Q: The target is a bacterial DUF1330 domain-containing protein: MAVFIVSRVDIAEPERMVEYMRAAPATVEAFGGRYVVRTGNIEVIEGTATCDRMVVLEFPTREQALAWYHSELYRPLRDLRWQVAKASILLLDASAVPAS

The starting binder is a nanobody: QVQLVESGGGMVQPGGSLRLSCAASGFTVSDDANAWVRRAPGKGPEWVSTIEGKSGSTYYADSVKGRFTISRDNAKNTLYLQMNSLKPEDTALYYCARLAQRREGGILIAEFYWGQGTQVTVSS

The predicted pose of the binder on its target:
């Protein structure tokens, strides 16, 4: 069952965040994940919540997503992100949608 | 100069076994994460397995879990993929990959290197 990691990111240090954004995709791919959404073009349609960037990753399993997040490969980039941004990160277990 | 050379592919019957090798030069396999990725005819790349550099922790795609084993021999600087219980849907060009990660002037750099691939064909 596919899972998604949804990240809402507010960037404190944009220039250093570029270092993160450039290097992070390879770590996601090394664990079988892919980017579904990666954008700073965010329009609020309802409510007041917003953020600087949204990222949605897809992984084949929950175990792979968590393995990536806690991996020695990702750790230096996670540490960098903690220094230069504030993120809210959710793991979503996708439910099967019946064929119409 | 970094090089990855895959070998060990071939033709096997369903249920058979193969061991793929990936000879590495220009880097030490245990320093970096390494992966196997495959590309079936007419399809995009599909991740198969990853082994982490220092920890040696291994991860597998659901489609191969229990049948395939990633490993490495540090003395030979070589990555392996043991493939058992092969199925026709395992037919693909198999690539090994290196994800190098280092700091250069205080900047984190991650680089992805690929080999040329070795063909695996599973058919009756």
């Amino acid at each position: 069952m596919a899972v998604f990691i949804v990240s809402r990111v507010d960037i404190a240090e944009p220039e250093r965040m570029v270092e993160y954004m450039r290097a992070a995709p390879a770590t996601v791919e090394a664990f079988g994940g892919r980017y579904v959404v990666r954008t700073g073009n965010i329009e609020v349609i309802e409510g007041t919540a917003t953020c600087d960037r949204m990222v949605v990753l897809e992984f084949p399993t929950r175990e792979q997503a968590l393995a990536w997040y806690h991996s020695e490969l990702y750790r230096p980039l996670r540490d960098l992100r903690w220094q230069v941004a504030k993120a809210s990160i959710l793991l979503l277990d996708a439910s099967a949608v019946p064929a119409s | 100069q970094v090089q990855l050379v895959e070998s060990g592919g071939g033709m096997v019957q369903p249920g058979g076994s193969l061991r793929l090798s990936c000879a590495a030069s220009g880097f030490t396999v245990s320093d970096d994460a390494n992966a196997w990725v495959r590309r079936a005819p007419g399809k995009g790349p599909e991740w198969v397995s990853t082994i982490e550099g220092k920890s040696g922790s291994t991860y597998y795609a659901d489609s191969v879990k229990g049948r395939f084993t990633i490993s490495r021999d540090n003395a030979k600087n070589t990555l392996y993929l043991q493939m058992n219980s092969l199925k026709p849907e395992d037919t693909a060009l198999y690539y090994c990959a290196r994800l190098a990660q280092r700091r250069e002037g205080g900047i984190l750099i991650a680089e992805f290197y690929w080999g040329q691939g070795t063909q695996v064909t599973v058919s009756s």

With each chain numbered sequentially, how does the nanobody sit?

A: Its CDR2 meets the target loop at S71, E72 and L73, while binder W47, T50 and Y59 gather around target A30 and F31. CDR3 lies across helical target residues from E19 to T27, plus P76 and L77. All structures and binding outcomes here are computed, not measured.

Q: Call the best design at each step the parent. Binder T50 hydrogen-bonds to the backbone of target A30. What does T50W do?

A: It is predicted to bind more weakly, with no reliable pose. Tryptophan lacks threonine's hydroxyl and may be too bulky here.

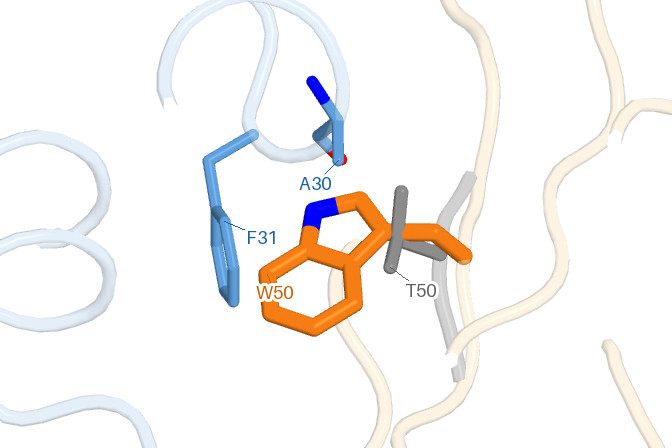
T50W overlaid on the parent's pose, with the old side chain gray, the new one orange, and target A30 and F31 blue. The close-ups each come from a single predicted structure, whose polar contacts are dashed; the discussion ignores those that don't recur across predictions.

Q: Binder S55 hydrogen-bonds to target E72, and binder I107 rests against target E19. What about S55L/I107S?

A: The pair is expected to hurt, and the binder's placement is uncertain. Losing either serine's hydroxyl or isoleucine's packing could be responsible.

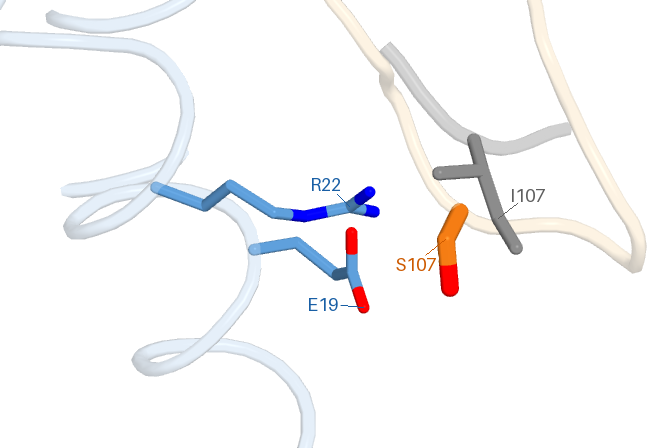
I107S beside target E19 and R22.

Q: And Y59L, where the tyrosine lies against target F31 and A67?

A: Predicted binding is weaker, without a dependable pose. Leucine probably cannot match the broad contact an aromatic ring offers target F31.

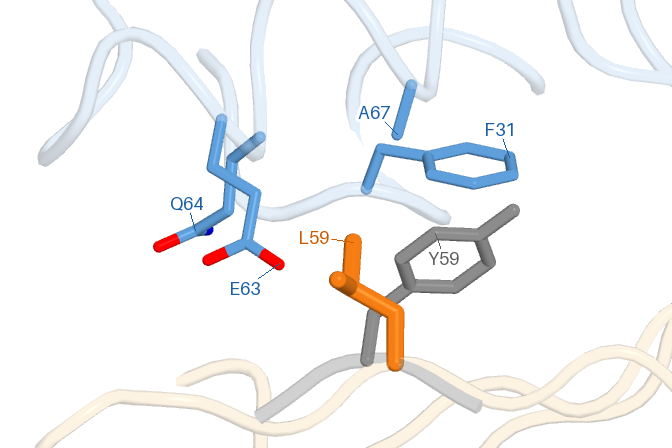
Y59L with target F31, E63, Q64 and A67.

Q: Binder A33 touches target L73, and binder Q101 hydrogen-bonds to that leucine's backbone. How does A33M/Q101F fare?

A: This design is predicted to bind more weakly, and its contacts are unclear. Phenylalanine cannot make glutamine's side-chain hydrogen bonds, and methionine may crowd the site.

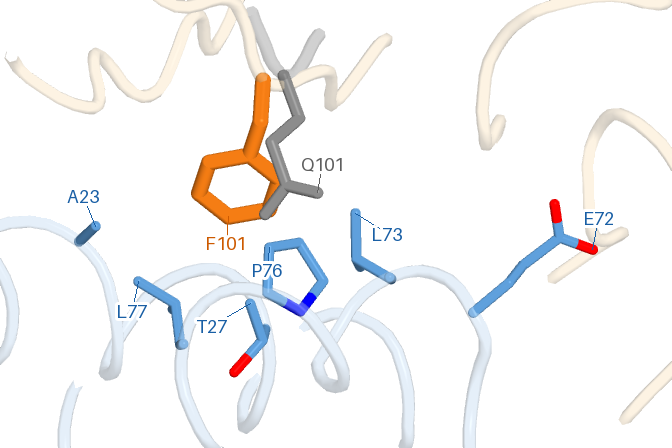
Q101F near target T27, L73, P76 and L77.

Q: Binder E52 touches target F31, S71 and E72 and hydrogen-bonds to the backbone of E72 and L73. Binder K54 leans on target E72 and bonds to it through its own backbone. What of E52P/K54R?

A: These replacements are expected to hurt. No trustworthy pose emerges, but proline could remove glutamate's bonds or distort CDR2; arginine's share is unknown.

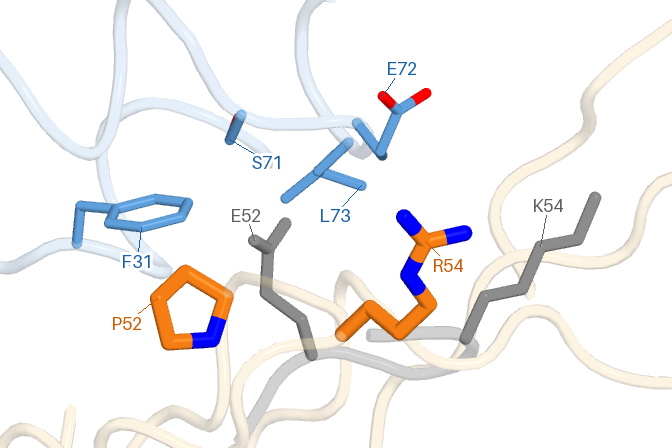
E52P/K54R with target F31, S71, E72 and L73.

Q: T50N/G53P changes the threonine bonded to target A30 and a glycine that grazes target E72. What happens?

A: The design is predicted to bind more weakly, and its position is unsettled. Asparagine may miss the threonine's bond, or proline may strain the loop.

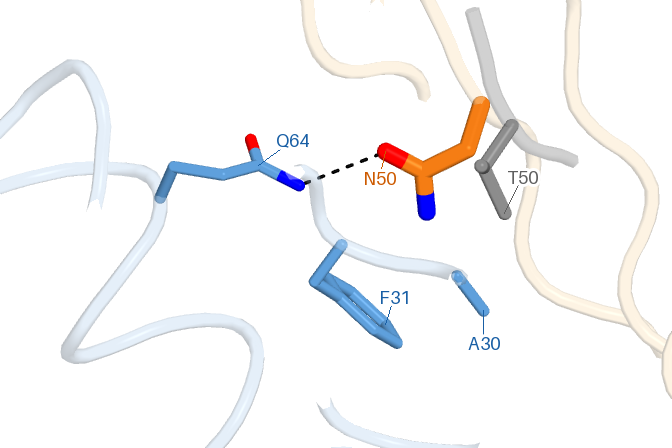
T50N beside target A30, F31 and Q64.

Q: What about E52H/G53K, at the glutamate bonded to the target loop and the glycine beside it?

A: It is expected to hurt, so the start remains the parent. With no firm pose, lost hydrogen bonds and crowding are only possibilities.

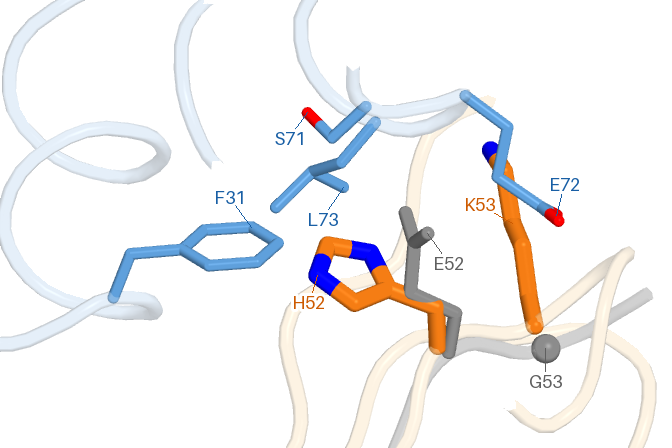
E52H/G53K overlaid on the parent's pose, with target F31, S71, E72 and L73.

Q: Binder A110 in CDR3 touches target A23. What does A110V do?

A: It is predicted to bind far more tightly and becomes the parent. Valine reaches target A26 and T27 as well as A23, so its added methyl groups probably fill space along the helix. Binder L99 trades target T27 for A30, and binder Q101 picks up target P76.

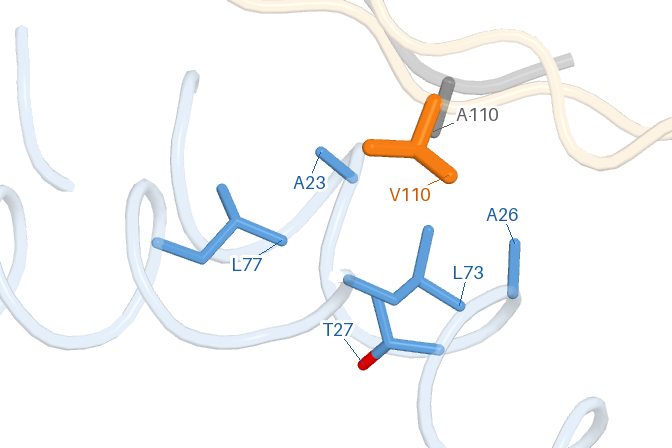
A110V with target A23, A26, T27, L73 and L77.

Q: Binder L108 contacts target E19, P76 and L77, and binder E52 bonds to the target loop's backbone. How does E52N/L108N compare?

A: It is expected to hurt badly, and cannot be placed reliably. Asparagine may be too short to replace the glutamate, too polar to replace the leucine, or both.

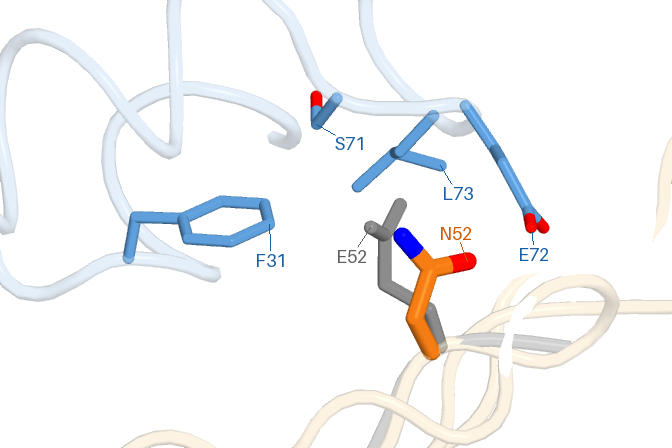
E52N overlaid on the parent's pose, near target F31, S71, E72 and L73.

Q: Binder G53 grazes target E72, while binder F112 rests on target A26 and E29. And G53A/F112M?

A: The pair is expected to help, and both carry forward. Alanine still only grazes target E72, methionine brushes target A26, E29 and A30, and binder Q101 and V110 lose target P76 and A26, respectively. These contacts do not explain the gain.

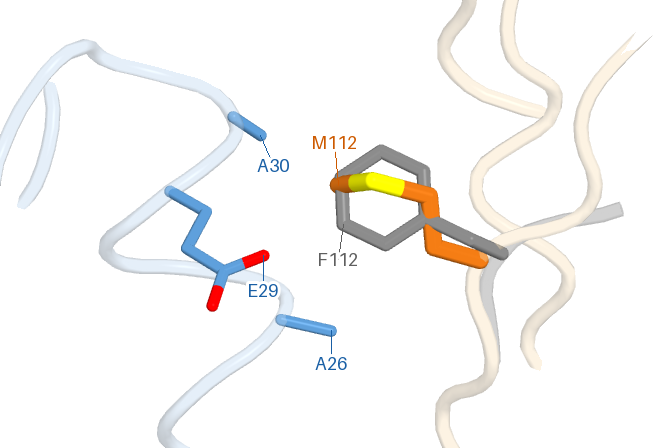
F112M beside target A26, E29 and A30.

Q: Binder S55 hydrogen-bonds to target E72, and binder V110 now sits on target A23. What comes of S55K/V110K?

A: This design is predicted to bind far more weakly. Binder K110 touches target A23, T27 and L77 and bonds to the backbone of L73. However, binder K55 has no stable contact, and its neighbor K54 loses its bond to target E72. The loosened CDR2 may be the cause, as may a charge in a largely nonpolar patch.

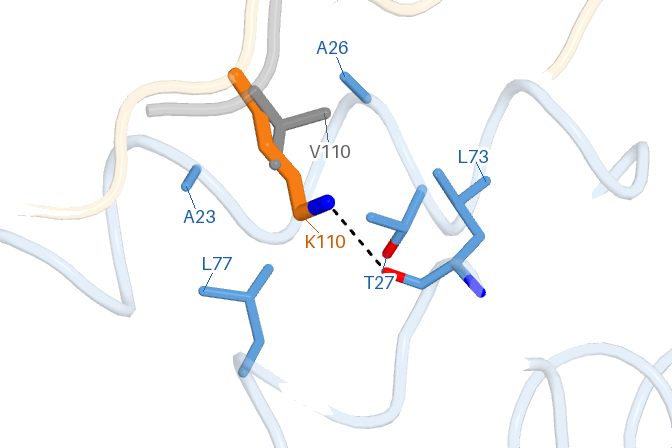
V110K among target A23, T27, L73 and L77.

Q: Binder K54 bonds through its backbone to target E72, and binder Q101 to the backbone of target L73. What about K54R/Q101F?

A: Together they are expected to hurt greatly. Arginine keeps the backbone bond, while phenylalanine trades glutamine's bond for packing against target T27, L73 and L77. That suggests the bond is worth more, though neither replacement appears alone.

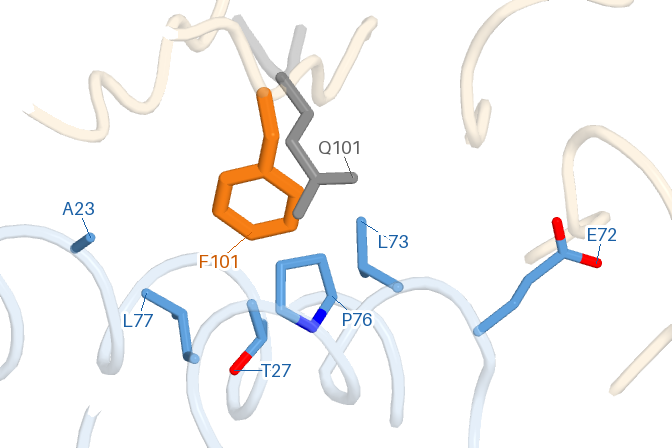
Q101F with target T27, L73 and L77.

Q: Binder L99 lies against target A26, A30 and L73. How does L99E fare?

A: Much weaker binding is predicted, with no clear pose. These nonpolar neighbors probably cannot compensate for stripping water from a carboxylate.

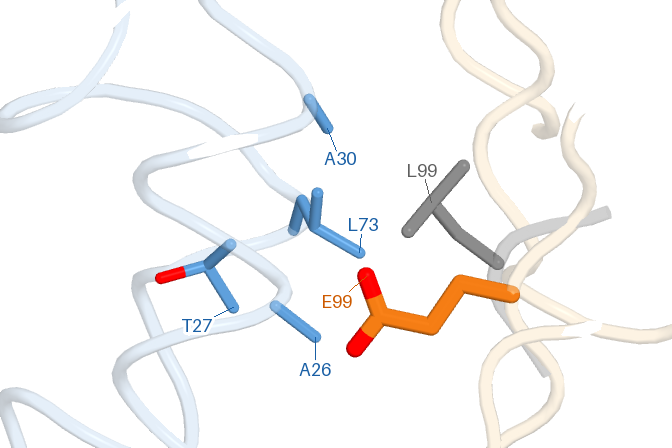
L99E near target A26, T27, A30 and L73.

Q: N34M/L99A changes that same leucine and a CDR1 asparagine with no lasting target contact. What is the result?

A: The design is predicted to bind more tightly and becomes the parent. Alanine keeps only target L73, and methionine makes no lasting contact. Binder T50, V110 and M112 gain packing with target F31, A26 and A30, respectively, while binder W47 loses its packing against target A30. A smaller residue may let its neighbors settle closer, but N34M could also contribute.

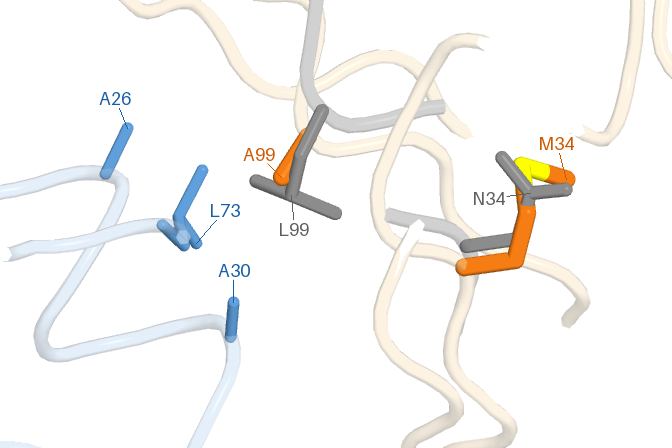
N34M/L99A with target A26, A30 and L73.

Q: Binder A53 brushes target E72, and binder V110 now covers target A23, A26 and T27. What does A53P/V110G do?

A: It is expected to hurt severely. Proline rests against target E72, but glycine only skims the helix, and binder A99 and M112 lose target L73 and A30, respectively. Losing valine's packing plausibly outweighs the contacts gained elsewhere, though proline may carry its own cost.

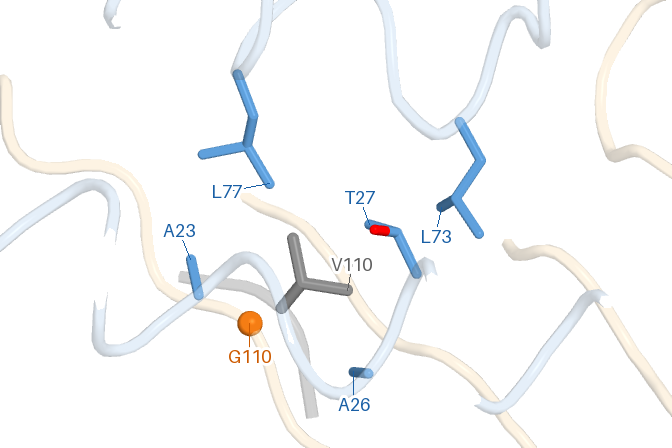
V110G beside target A23, A26 and T27.

Q: Binder E52 bonds to the target loop despite the like charge of target E72 nearby, and binder E111 just reaches target A26. What about E52I/E111N?

A: It is predicted to bind far more weakly. Isoleucine touches target F31 and E72 without hydrogen bonds, and binder K54 and S55 lose their backbone bonds to target E72. Asparagine's contact stays marginal, so glutamate's bonds likely matter more than its charge repulsion.

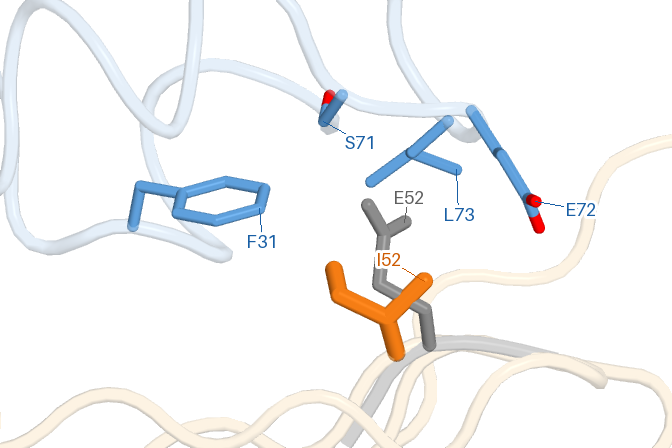
E52I with target F31, S71, E72 and L73.

Q: Which design is best overall?

A: The one carrying N34M/G53A/L99A/A110V/F112M, predicted to bind far more tightly than the start, with a confidently modelled interface: QVQLVESGGGMVQPGGSLRLSCAASGFTVSDDAMAWVRRAPGKGPEWVSTIEAKSGSTYYADSVKGRFTISRDNAKNTLYLQMNSLKPEDTALYYCARAAQRREGGILIVEMYWGQGTQVTVSS

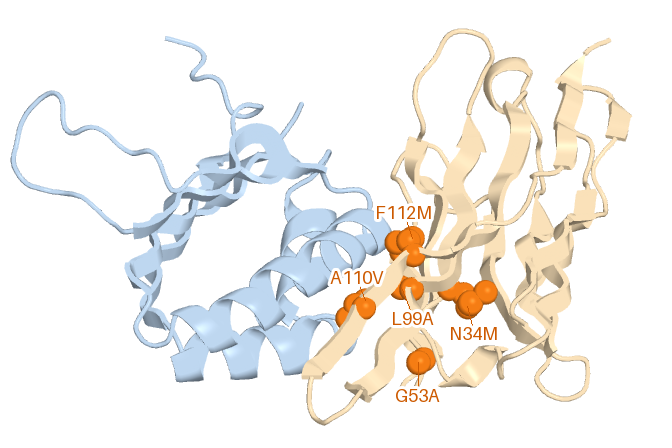
The final complex, with the target pale blue, the binder pale orange, and side chains that differ from the start as orange spheres.

Q: What does this target want from a binder?

A: The predictions favor hydrogen bonds at the target's E72 and L73, supplied by binder E52, S55, Q101 and the backbone of K54. Around target A30 and F31, they favor a small hydroxyl-bearing residue at binder 50 and an aromatic at 59, alongside the unchanged W47.

Along the helices, they favor compact nonpolar packing. Binder V110 against target A23, A26 and T27 has the clearest support, while binder I107 and L108 cover target E19, P76 and L77. Binder M34, A53, A99 and M112 are supported only through paired replacements.

The predictions argue against tryptophan at binder 50, leucine at 59 and negative charge at 99. Less certainly, they disfavor lysine or glycine at 110, proline at 52 or 53, and trading hydrogen bonds to the target loop for hydrophobic bulk.